# Changing an antibody Fv at its interface with ribosomal protein uS8

The target is small ribosomal subunit protein uS8 from Bradyrhizobium sp.

Target sequence: MSTHDPISDLITRIRNAQMRSKSKVTTPGSKMRASVLEVLKSEGYIRGYATLEHPSGRSEIEIELKYFDGEPVIREIERVSKPGRRVYTSVKNLPRVNNGLGISVLSTPKGIMADHSARDANVGGEVLFTVF

Starting Fv, with heavy (HC) and light (LC) chains each numbered sequentially: VH: QVQLVQSGAEVKKPGSSVKVSCKASGYTLDYFSTSWVRQAPGQGLEYLGIIKPLFGTINYNEKFKGRVTITADKSTSTAYMELSSLRSEDTAVYYCARVTFLPRLNEYGYDVWGQGTMVTVSS VL: DVVMTQSPLSLPVTLGQPASISCRSSQSLLDSDGDTQLYWFQQRPGQSPRRLIYEVSNRASGVPDRFSGSGSGTDFTLKISRVEAEDVGVYYCMQALQRPHTFGQGTKLEIK

Predicted starting complex, target first:
């Protein structure tokens, strides 16, 4: 299992499911994945998600994908920081995604959040991925 | 500022064609959809079609039976609508409109409209 | 095609009084995302349409808070809490659930 980068796996699953116009997609459960998905939900890029714990103790997350006028709401979703090449930024140097029309999702000391939330909280962190 | 500016009014004979331009400024045409809507004098609004350059898709209202052609030119940031085989019933104001879906800004739908182009079809 | 039916088609209102416009769709406008694809536009005399409300109840930027939208399923309402002179014009509902996008017939709001 090539899961050295669970975030890259997650965004690939989302991208592939949206290319097939699927309403839902699953991913292995984890706190980090759930935190990322909460940002995507609160920012309006997915409809929602639900964690399912199986009797075995295995955790799974079902993601409800979002479409507008027959097209995916997520236009682009791209990994930035990778296990072999981490990308960190200060608040002042946070990049703008598509002139502010998209977001960066960061891991910060105060949690996983969108770039505009990181600015409001005056924290920098690791840039996980961008979405537009 | 985001703006759509359309070409000027036209007077056409029945059976001819008209091509209306819609120049976008203040945004990237590729990332948004452009819809065409018309309004006959004293009447309501009628959808003609939509072009979605990012996805490479175009949809036409079947009512127009292949008389409508919608295109976009990325290099000039301009969308076009051509209506062929004109009839007197095609006399209307023709609008272009941006159809947006921007989750970051919580903006959806027909958010920016051009000023309209009057097309008069008369013999 | 989804048929959009507005009532009334003509709405004379006294300044400062409330106004209410109804829109009914021939089928539910709820999409697979759980969002309802119902929009309201205002067209002042001699002008292009202007978006007022998106997805039933969300006011567009720059739209006064006296405008509100509500409804679900197939039945929707646009309300103006206190009509002002600048509100004169034609109001349209529109569905964007399916193509072709379709509009109601329009409601002409006039000051008595």
């Amino acid at each position: 299992m090539s899961t050295h980068d669970p975030i890259s796996d997650l965004i690939t699953r989302i991208r592939n499911a949206q290319m097939r116009s699927k309403s839902k997609v699953t991913t292995p459960g984890s706190k980090m994945r759930a935190s990322v998905l909460e940002v995507l939900k609160s920012e309006g890029y997915i409809r929602g998600y639900a964690t399912l714990e199986h009797p075995s103790g295995r955790s799974e997350i079902e993601i409800e994908l979002k479409y507008f006028d027959g097209e995916p709401v997520i236009r682009e979703i791209e990994r930035v920081s990778k296990p072999g090449r981490r990308v960190y930024t200060s608040v002042k140097n946070l990049p703008r995604v598509n002139n502010g029309l998209g977001i960066s999702v960061l891991s910060t000391p105060k949690g996983i959040m969108a770039d505009h939330s990181a600015r409001d909280a005056n924290v920098g962190g690791e840039v996980l991925f961008t979405v537009f | 500022q985001v703006q759509l500016v359309q070409s000027g009014a036209e007077v056409k004979k029945p059976g001819s064609s008209v091509k209306v331009s819609c120049k976008a400024s203040g945004y990237t045409l590729d990332y948004f959809s452009t819809s065409w809507v018309r309004q006959a004098p004293g009447q309501g609004l009628e959808y003609l079609g939509i072009i979605k350059p990012l996805f490479g898709t175009i949809n036409y209202n079947e009512k127009f039976k292949g008389r409508v052609t919608i295109t976009a030119d990325k290099s000039t940031s301009t969308a076009y609508m051509e209506l062929s085989s004109l009839r007197s019933e095609d006399t209307a104001v023709y609008y272009c409109a941006r159809v947006t879906f921007l989750p970051r800004l919580n903006e959806y739908g027909y958010d920016v409209w051009g000023q309209g182009t009057m097309v008069t079809v008369s013999s | 095609d989804v048929v959009m039916t507005q009532s009334p088609l003509s709405l004379p209102v006294t300044l400062g009084q409330p106004a209410s416009i109804s829109c009914r769709s021939s089928q539910s406008l709820l999409d697979s995302d759980g969002d309802t694809q119902l929009y309201w536009f205002q067209q002042r005399p001699g002008q292009s349409p202007r978006r007022l409300i998106y997805e039933v109840s969300n006011r567009a930027s720059g739209v006064p808070d006296r405008f509100s939208g509500s409804g679900s399923g197939t039945d929707f309402t646009l309300k103006i809490s206190r009509v002002e002179a600048e509100d004169v014009g034609v109001y349209y509902c529109m569905q964007a659930l399916q193509r072709p996008h379709t509009f109601g017939q329009g409601t002409k709001l006039e000051i008595k």

Every structure and binding outcome here is a model's prediction, not a measurement.

## The target's D69 loop and R75

The first candidate pairs LC Q37->Y with LC R99->H. For binding to the target, the pair is predicted to be inconsequential. Tyrosine rests against target F68 as glutamine did. Histidine hydrogen-bonds to target D69 but gives up arginine's salt bridge. The starting design remains the parent sequence, the best so far, on which each new candidate is built.

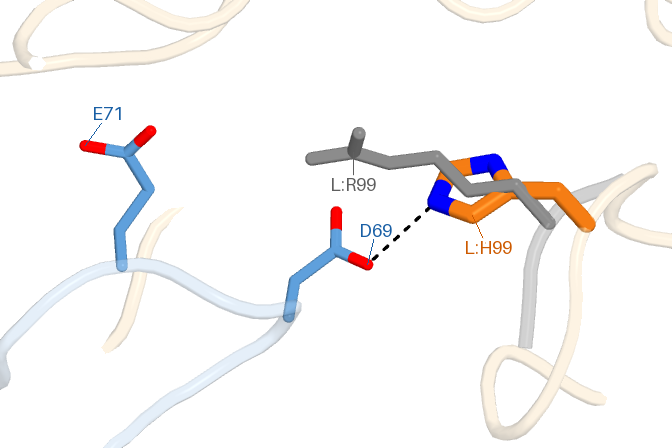
LC R99->H beside target D69 and E71, with the old side chain gray, the new one orange and target residues blue. Here and below, any dashes link polar atoms that lie close in one sampled model; the text goes by what most predictions agree on, which may be fewer bonds.

Next comes HC T100->D, and the predicted call is enhanced binding. The threonine, in CDR-H3, only grazes target F68, whereas aspartate forms a salt bridge with target R75. Giving a nearly idle position a complementary charge probably explains the gain, even though HC K52 loses its bonds to target D69. The change joins the parent sequence.

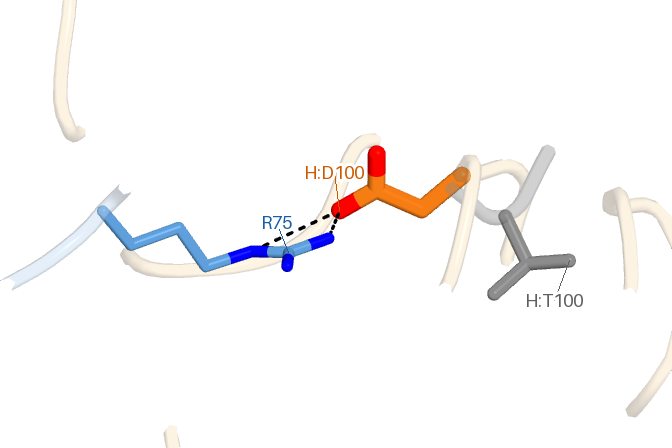
HC T100->D with target R75.

## CDR-H3 and its surroundings

HC R104->Y makes the modelled Fv bind the target worse. Arginine lies along target G102, I103 and H116, and tyrosine keeps only the latter two. Nearby, HC F101 leaves target V73. A rigid ring may follow this surface less well than a long, flexible side chain, and arginine stays.

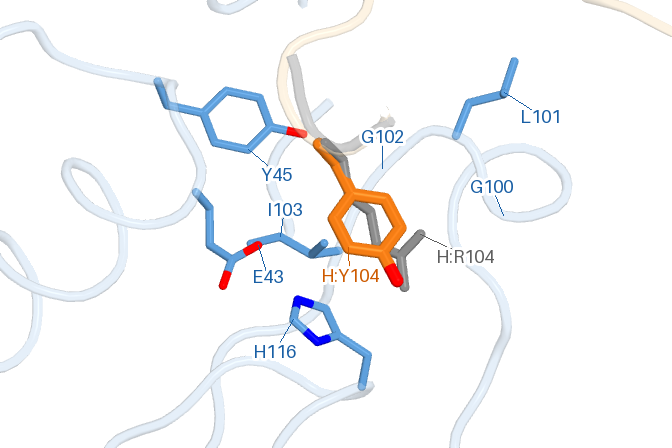
HC R104->Y among target residues including L101, G102, I103 and H116.

Set against the parent sequence, HC D100->L is predicted to be worse. The salt bridge to target R75 disappears, and leucine finds no stable contact in return. Since the two side chains are similarly branched, aspartate's charge looks like the useful feature.

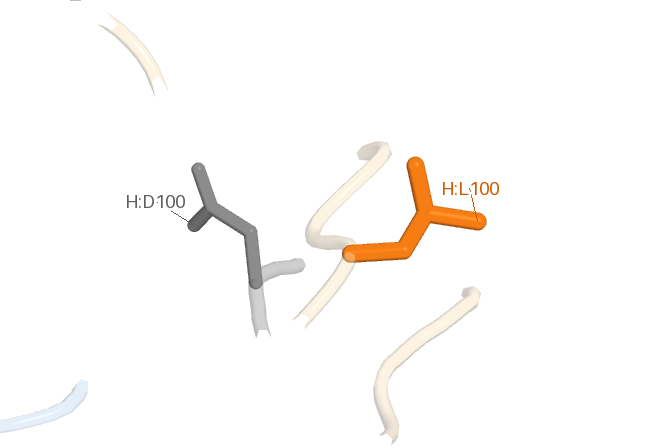
HC D100->L, with the old binder laid onto the new pose and no target residue near enough to draw.

For binding, HC R104->S together with LC D33->E is predicted to be very harmful. In the parent sequence, the arginine covers target G102, I103 and H116, and the aspartate pairs with target R47. Serine removes reach while glutamate adds it, but the model cannot place this candidate reliably, and neither change can be blamed alone.

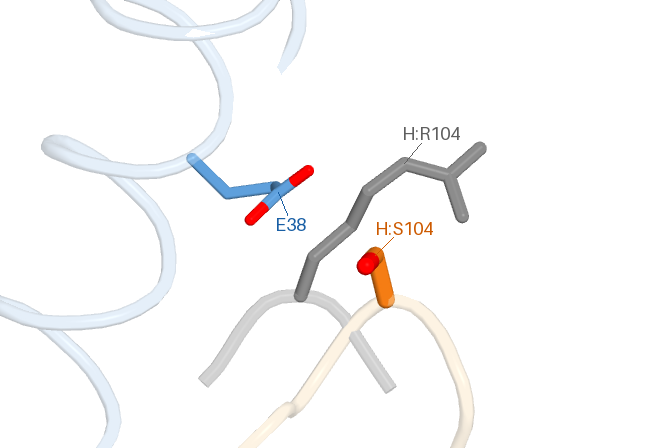
HC R104->S with target E38, the old binder superimposed on the new pose.

With HC L102->V, the predicted call is reduced binding. Both side chains only brush target R75 and L101, so the direct contacts explain little. Elsewhere, HC P103 leaves target Y45 and V73, and HC Y108 leaves target F68, suggesting that the loop settles differently. The candidate is set aside.

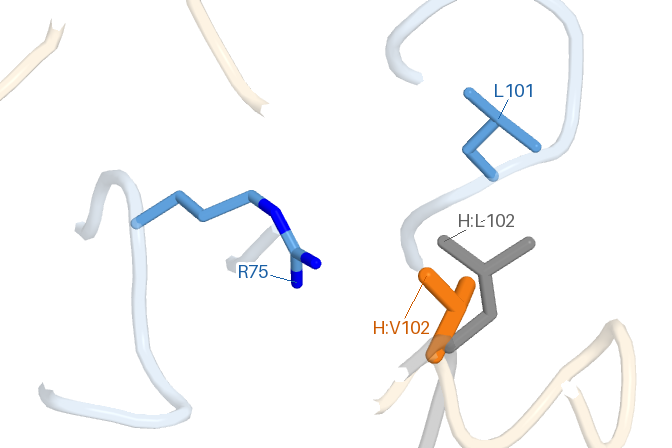
HC L102->V near target R75 and L101.

Combining HC D100->L with HC F101->Y is expected to make the Fv bind worse. The pose shifts, and leucine meets target L101 in place of the salt bridge to target R75. Tyrosine keeps phenylalanine's contacts with target F68 and V73 and its backbone hydrogen bond to R75, but loses target K66. The leucine is already unfavorable alone, so tyrosine's own effect is unclear.

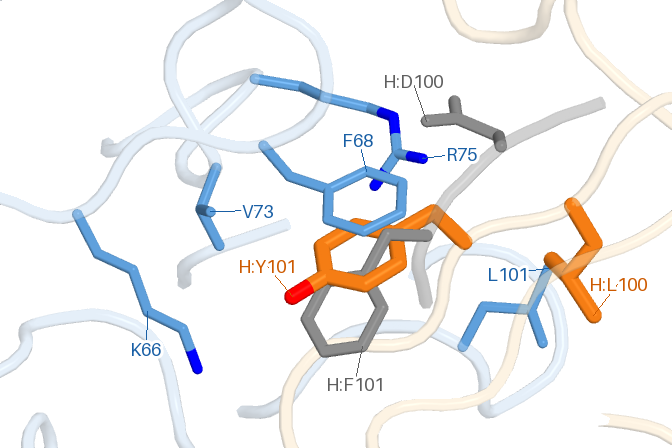
HC D100->L and HC F101->Y with target K66, F68, V73, R75 and L101.

## CDR-L3, CDR-H1 and the target's aromatic residues

Compared with the parent sequence, LC A96->L is predicted to bind better. Alanine makes no lasting contact, while leucine reaches from CDR-L3 to target F68. Covering more of that hydrophobic ring is a plausible source of the gain, and LC R99 also adds a salt bridge to target E71. The change is carried forward.

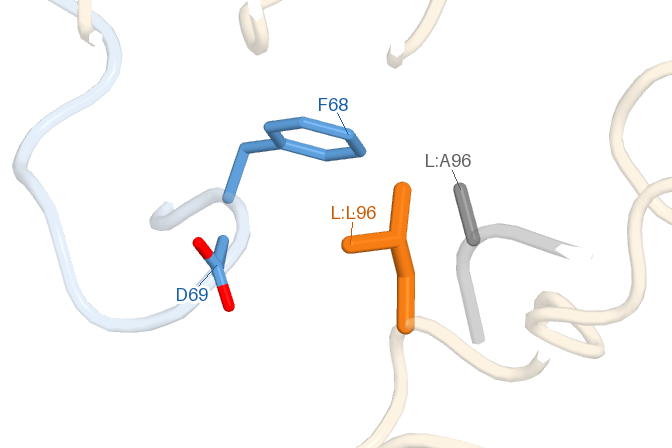
LC A96->L beside target F68 and D69.

For binding to the target, HC Y31->F with HC L102->V is predicted to be beneficial. Phenylalanine sheds tyrosine's hydrogen bond to target E76 but still lies against target R75, E76 and F132, with the backbone bond to R75 intact. Valine touches target L101 as leucine did, and HC P103 regains target V73. Valine alone was unfavorable in an earlier parent sequence, so the gain could come from phenylalanine, the pairing or the new background. Both changes are kept.

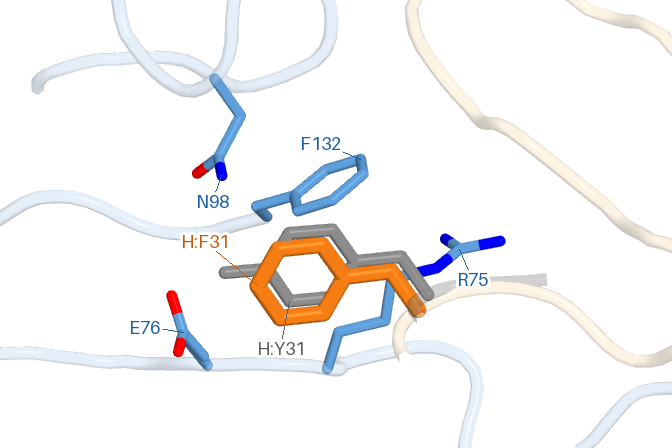
HC Y31->F with target R75, E76, N98 and F132.

The next candidate is LC R99->K, and the prediction is weaker binding. Lysine keeps the hydrogen bond to the backbone of target D69 but loses the salt bridges to D69 and E71. HC D100 and HC F101 also lose their bonds to target R75. Histidine lacked a salt bridge here at no net cost in the first candidate, so these wider losses may matter as much as the local ones.

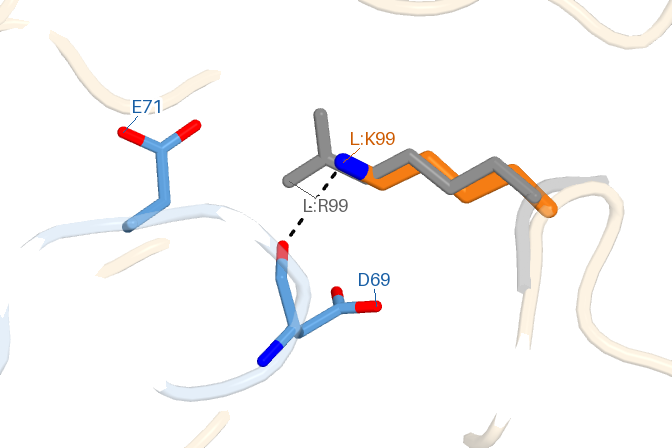
LC R99->K beside target D69 and E71.

Together, HC F31->K and LC L96->A make the modelled Fv bind far worse. Lysine gains a salt bridge to target E76 but lacks the ring's packing against target R75 and E76. Alanine withdraws from target F68, undoing an earlier gain. The new charge pair apparently cannot make up for thinner packing at two sites.

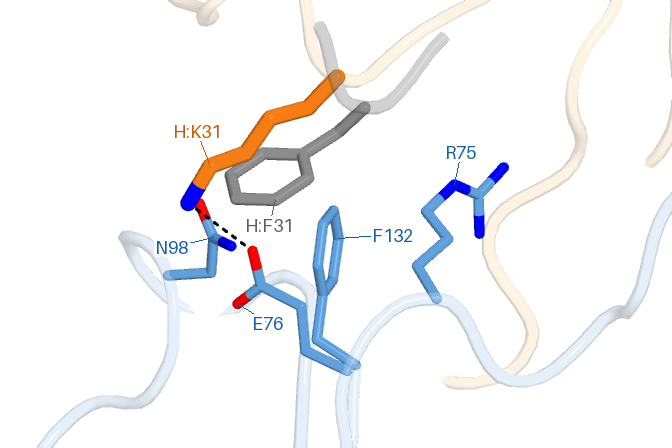
HC F31->K with target R75, E76, N98 and F132.

Against the parent sequence, HC R104->M plus HC Y108->D is computed to be far worse. The changes replace an arginine lying on target L101 and H116 and a tyrosine lying on target F68. No dependable bound structure emerges. A carboxylate beside that hydrophobic ring could be costly, but the two effects cannot be separated.

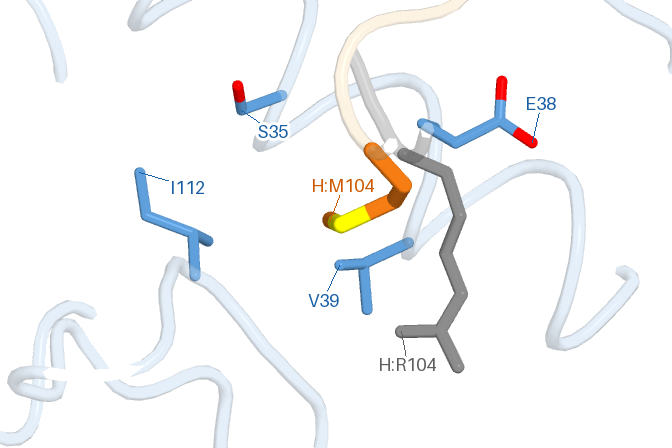
HC R104->M with target S35, E38, V39 and I112, the old binder laid onto the new pose.

For binding, HC F31->K with LC Q37->Y is predicted to be strongly harmful. Lysine pairs with target E76 and hydrogen-bonds to target N98, but loses the ring's packing on target R75. Tyrosine makes fuller contact with target F68 than glutamine does. Added contacts evidently need not improve a design, and neither change is kept.

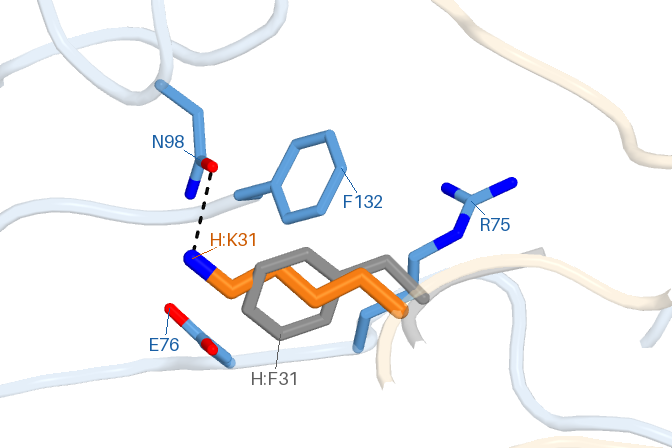
HC F31->K among target R75, E76, N98 and F132.

## The heavy-chain loops around target R75 and L101

For HC F55->W, the predicted call is essentially unchanged binding. Phenylalanine, in CDR-H2, touches target P72, and the larger tryptophan extends to target E71 and R75. Meanwhile, HC T57 loses its packing on target E71. The site seems to accept extra bulk without rewarding it, so phenylalanine stays.

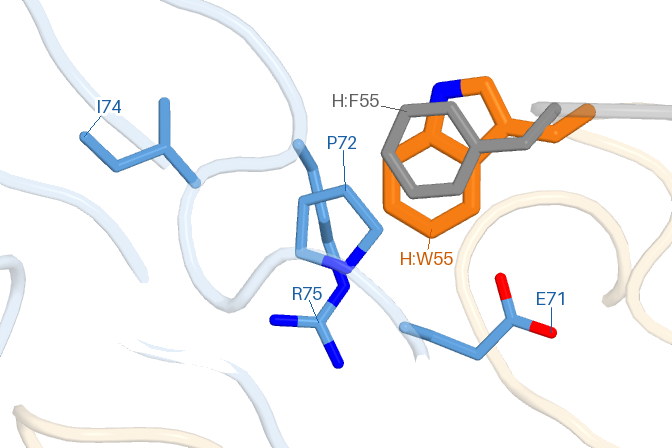
HC F55->W with target E71, P72, I74 and R75.

On its own, HC F31->K is expected to make the Fv bind worse. Lysine again trades packing on target R75 for polar bonds to target E76 and N98, and LC L96 slips off target F68. All three candidates with this lysine fall behind, which suggests that the patch prefers a broad aromatic face. The larger drops in the paired candidates imply that their light-chain changes add to the cost.

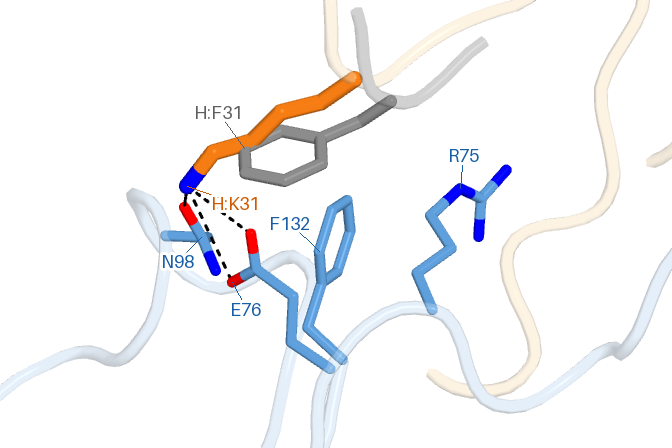
HC F31->K beside target R75, E76, N98 and F132.

Relative to the parent sequence, HC D100->L with HC V102->N is predicted to be far worse. Leucine forfeits the salt bridge and only skims target F68 and R75. Asparagine retains little of valine's contact with target L101. A polar amide probably suits that hydrophobic neighbor poorly, though it is not tested alone.

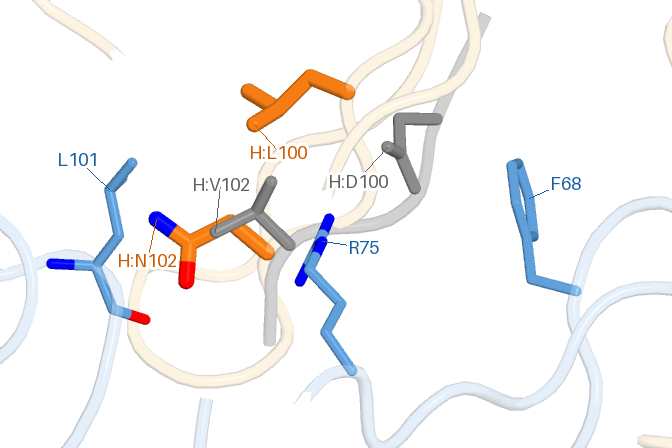
HC D100->L and HC V102->N with target F68, R75 and L101.

For binding to the target, HC L105->A is predicted to make little difference, and the parent sequence stands. Alanine gives up most of leucine's contact with target L101, which suggests that this contact is dispensable. The salt bridge from HC D100 to target R75 also drops out, so that bond may not be the whole reason aspartate is favored.

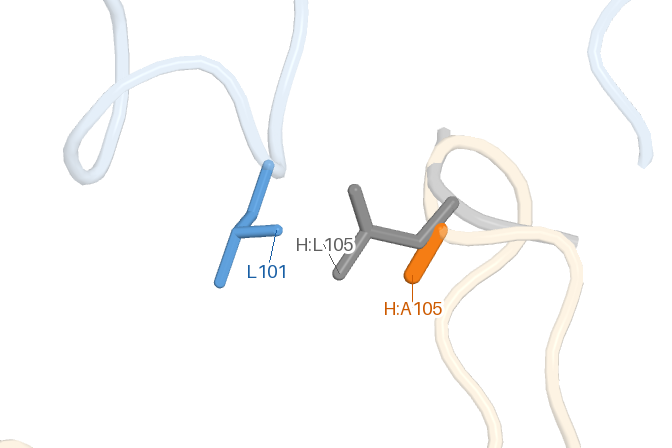
HC L105->A beside target L101.

## The light chain at target D69 and R47

With LC H101->R, the predicted call is sharply reduced binding. Histidine nestles against target D69 and hydrogen-bonds to it, whereas arginine forms a salt bridge. Across the interface, HC F31, T57 and F101 lose packing on target E76, E71 and K66, respectively. The longer side chain may disturb how the Fv sits, and histidine is retained.

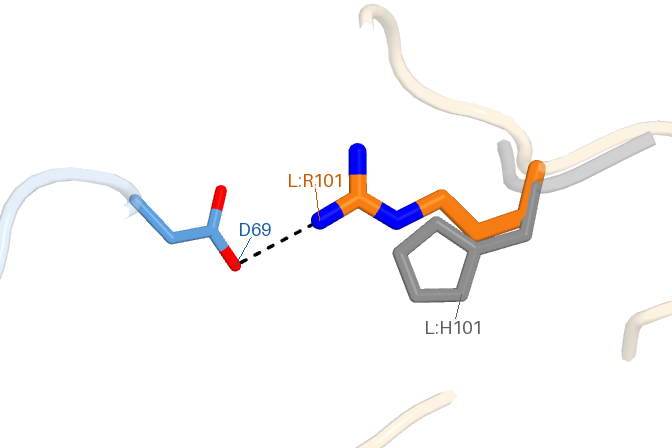
LC H101->R with target D69, the old binder superimposed on the new pose.

LC D33->A makes the modelled Fv bind the target worse. Alanine still touches target R47 but cannot form aspartate's salt bridge, and HC P103 loses contact with target Y45 and V73. The missing charge is a likely cause, so aspartate stays in CDR-L1.

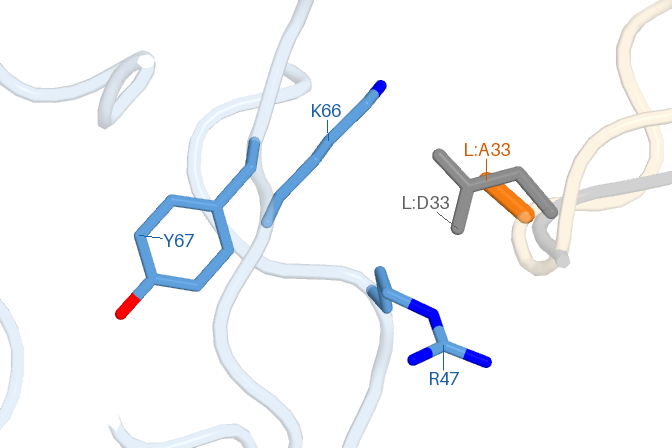
LC D33->A with target R47, K66 and Y67.

## The whole interface

The best design carries HC Y31->F, HC T100->D, HC L102->V and LC A96->L. It is predicted to bind far better than the starting Fv, and its interface is modelled with confidence.

Final sequence: VH: QVQLVQSGAEVKKPGSSVKVSCKASGYTLDFFSTSWVRQAPGQGLEYLGIIKPLFGTINYNEKFKGRVTITADKSTSTAYMELSSLRSEDTAVYYCARVDFVPRLNEYGYDVWGQGTMVTVSS VL: DVVMTQSPLSLPVTLGQPASISCRSSQSLLDSDGDTQLYWFQQRPGQSPRRLIYEVSNRASGVPDRFSGSGSGTDFTLKISRVEAEDVGVYYCMQLLQRPHTFGQGTKLEIK

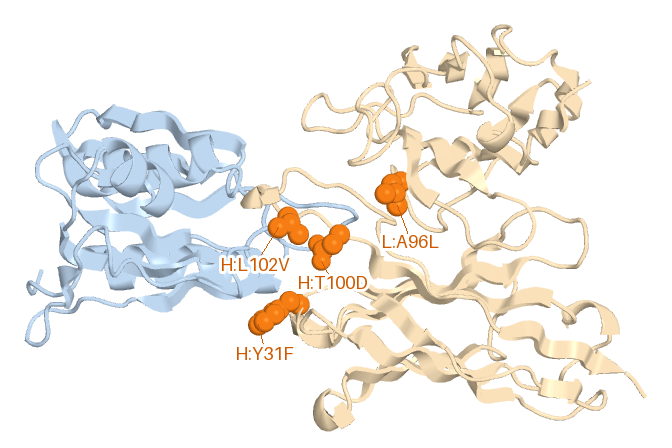
The final complex, with the target pale blue, the binder pale orange and side chains that differ from the start as orange spheres.

The predictions favor a binder that meets target R75 and R47 with aspartates, at HC 100 and LC 33. They favor hydrophobic cover for target F68, supplied by LC L96 alongside HC F101 and HC Y108, and an aromatic ring at HC 31 against target R75, E76 and F132. At the target's acidic D69 loop, shape appears to count as well as charge: arginine is preferred to lysine at LC 99, and histidine to arginine at LC 101. HC 104, beside target L101 and H116, is best left as arginine, since every candidate replacing it fares worse, although only tyrosine is tested alone.

There is room for a larger ring at HC 55 or a smaller side chain at HC 105, while the value of valine at HC 102 is tied to the changes around it. The predictions argue against leucine at HC 100, alanine at LC 33 or LC 96, and giving up a well-seated ring at HC 31 or LC 101 for a new salt bridge.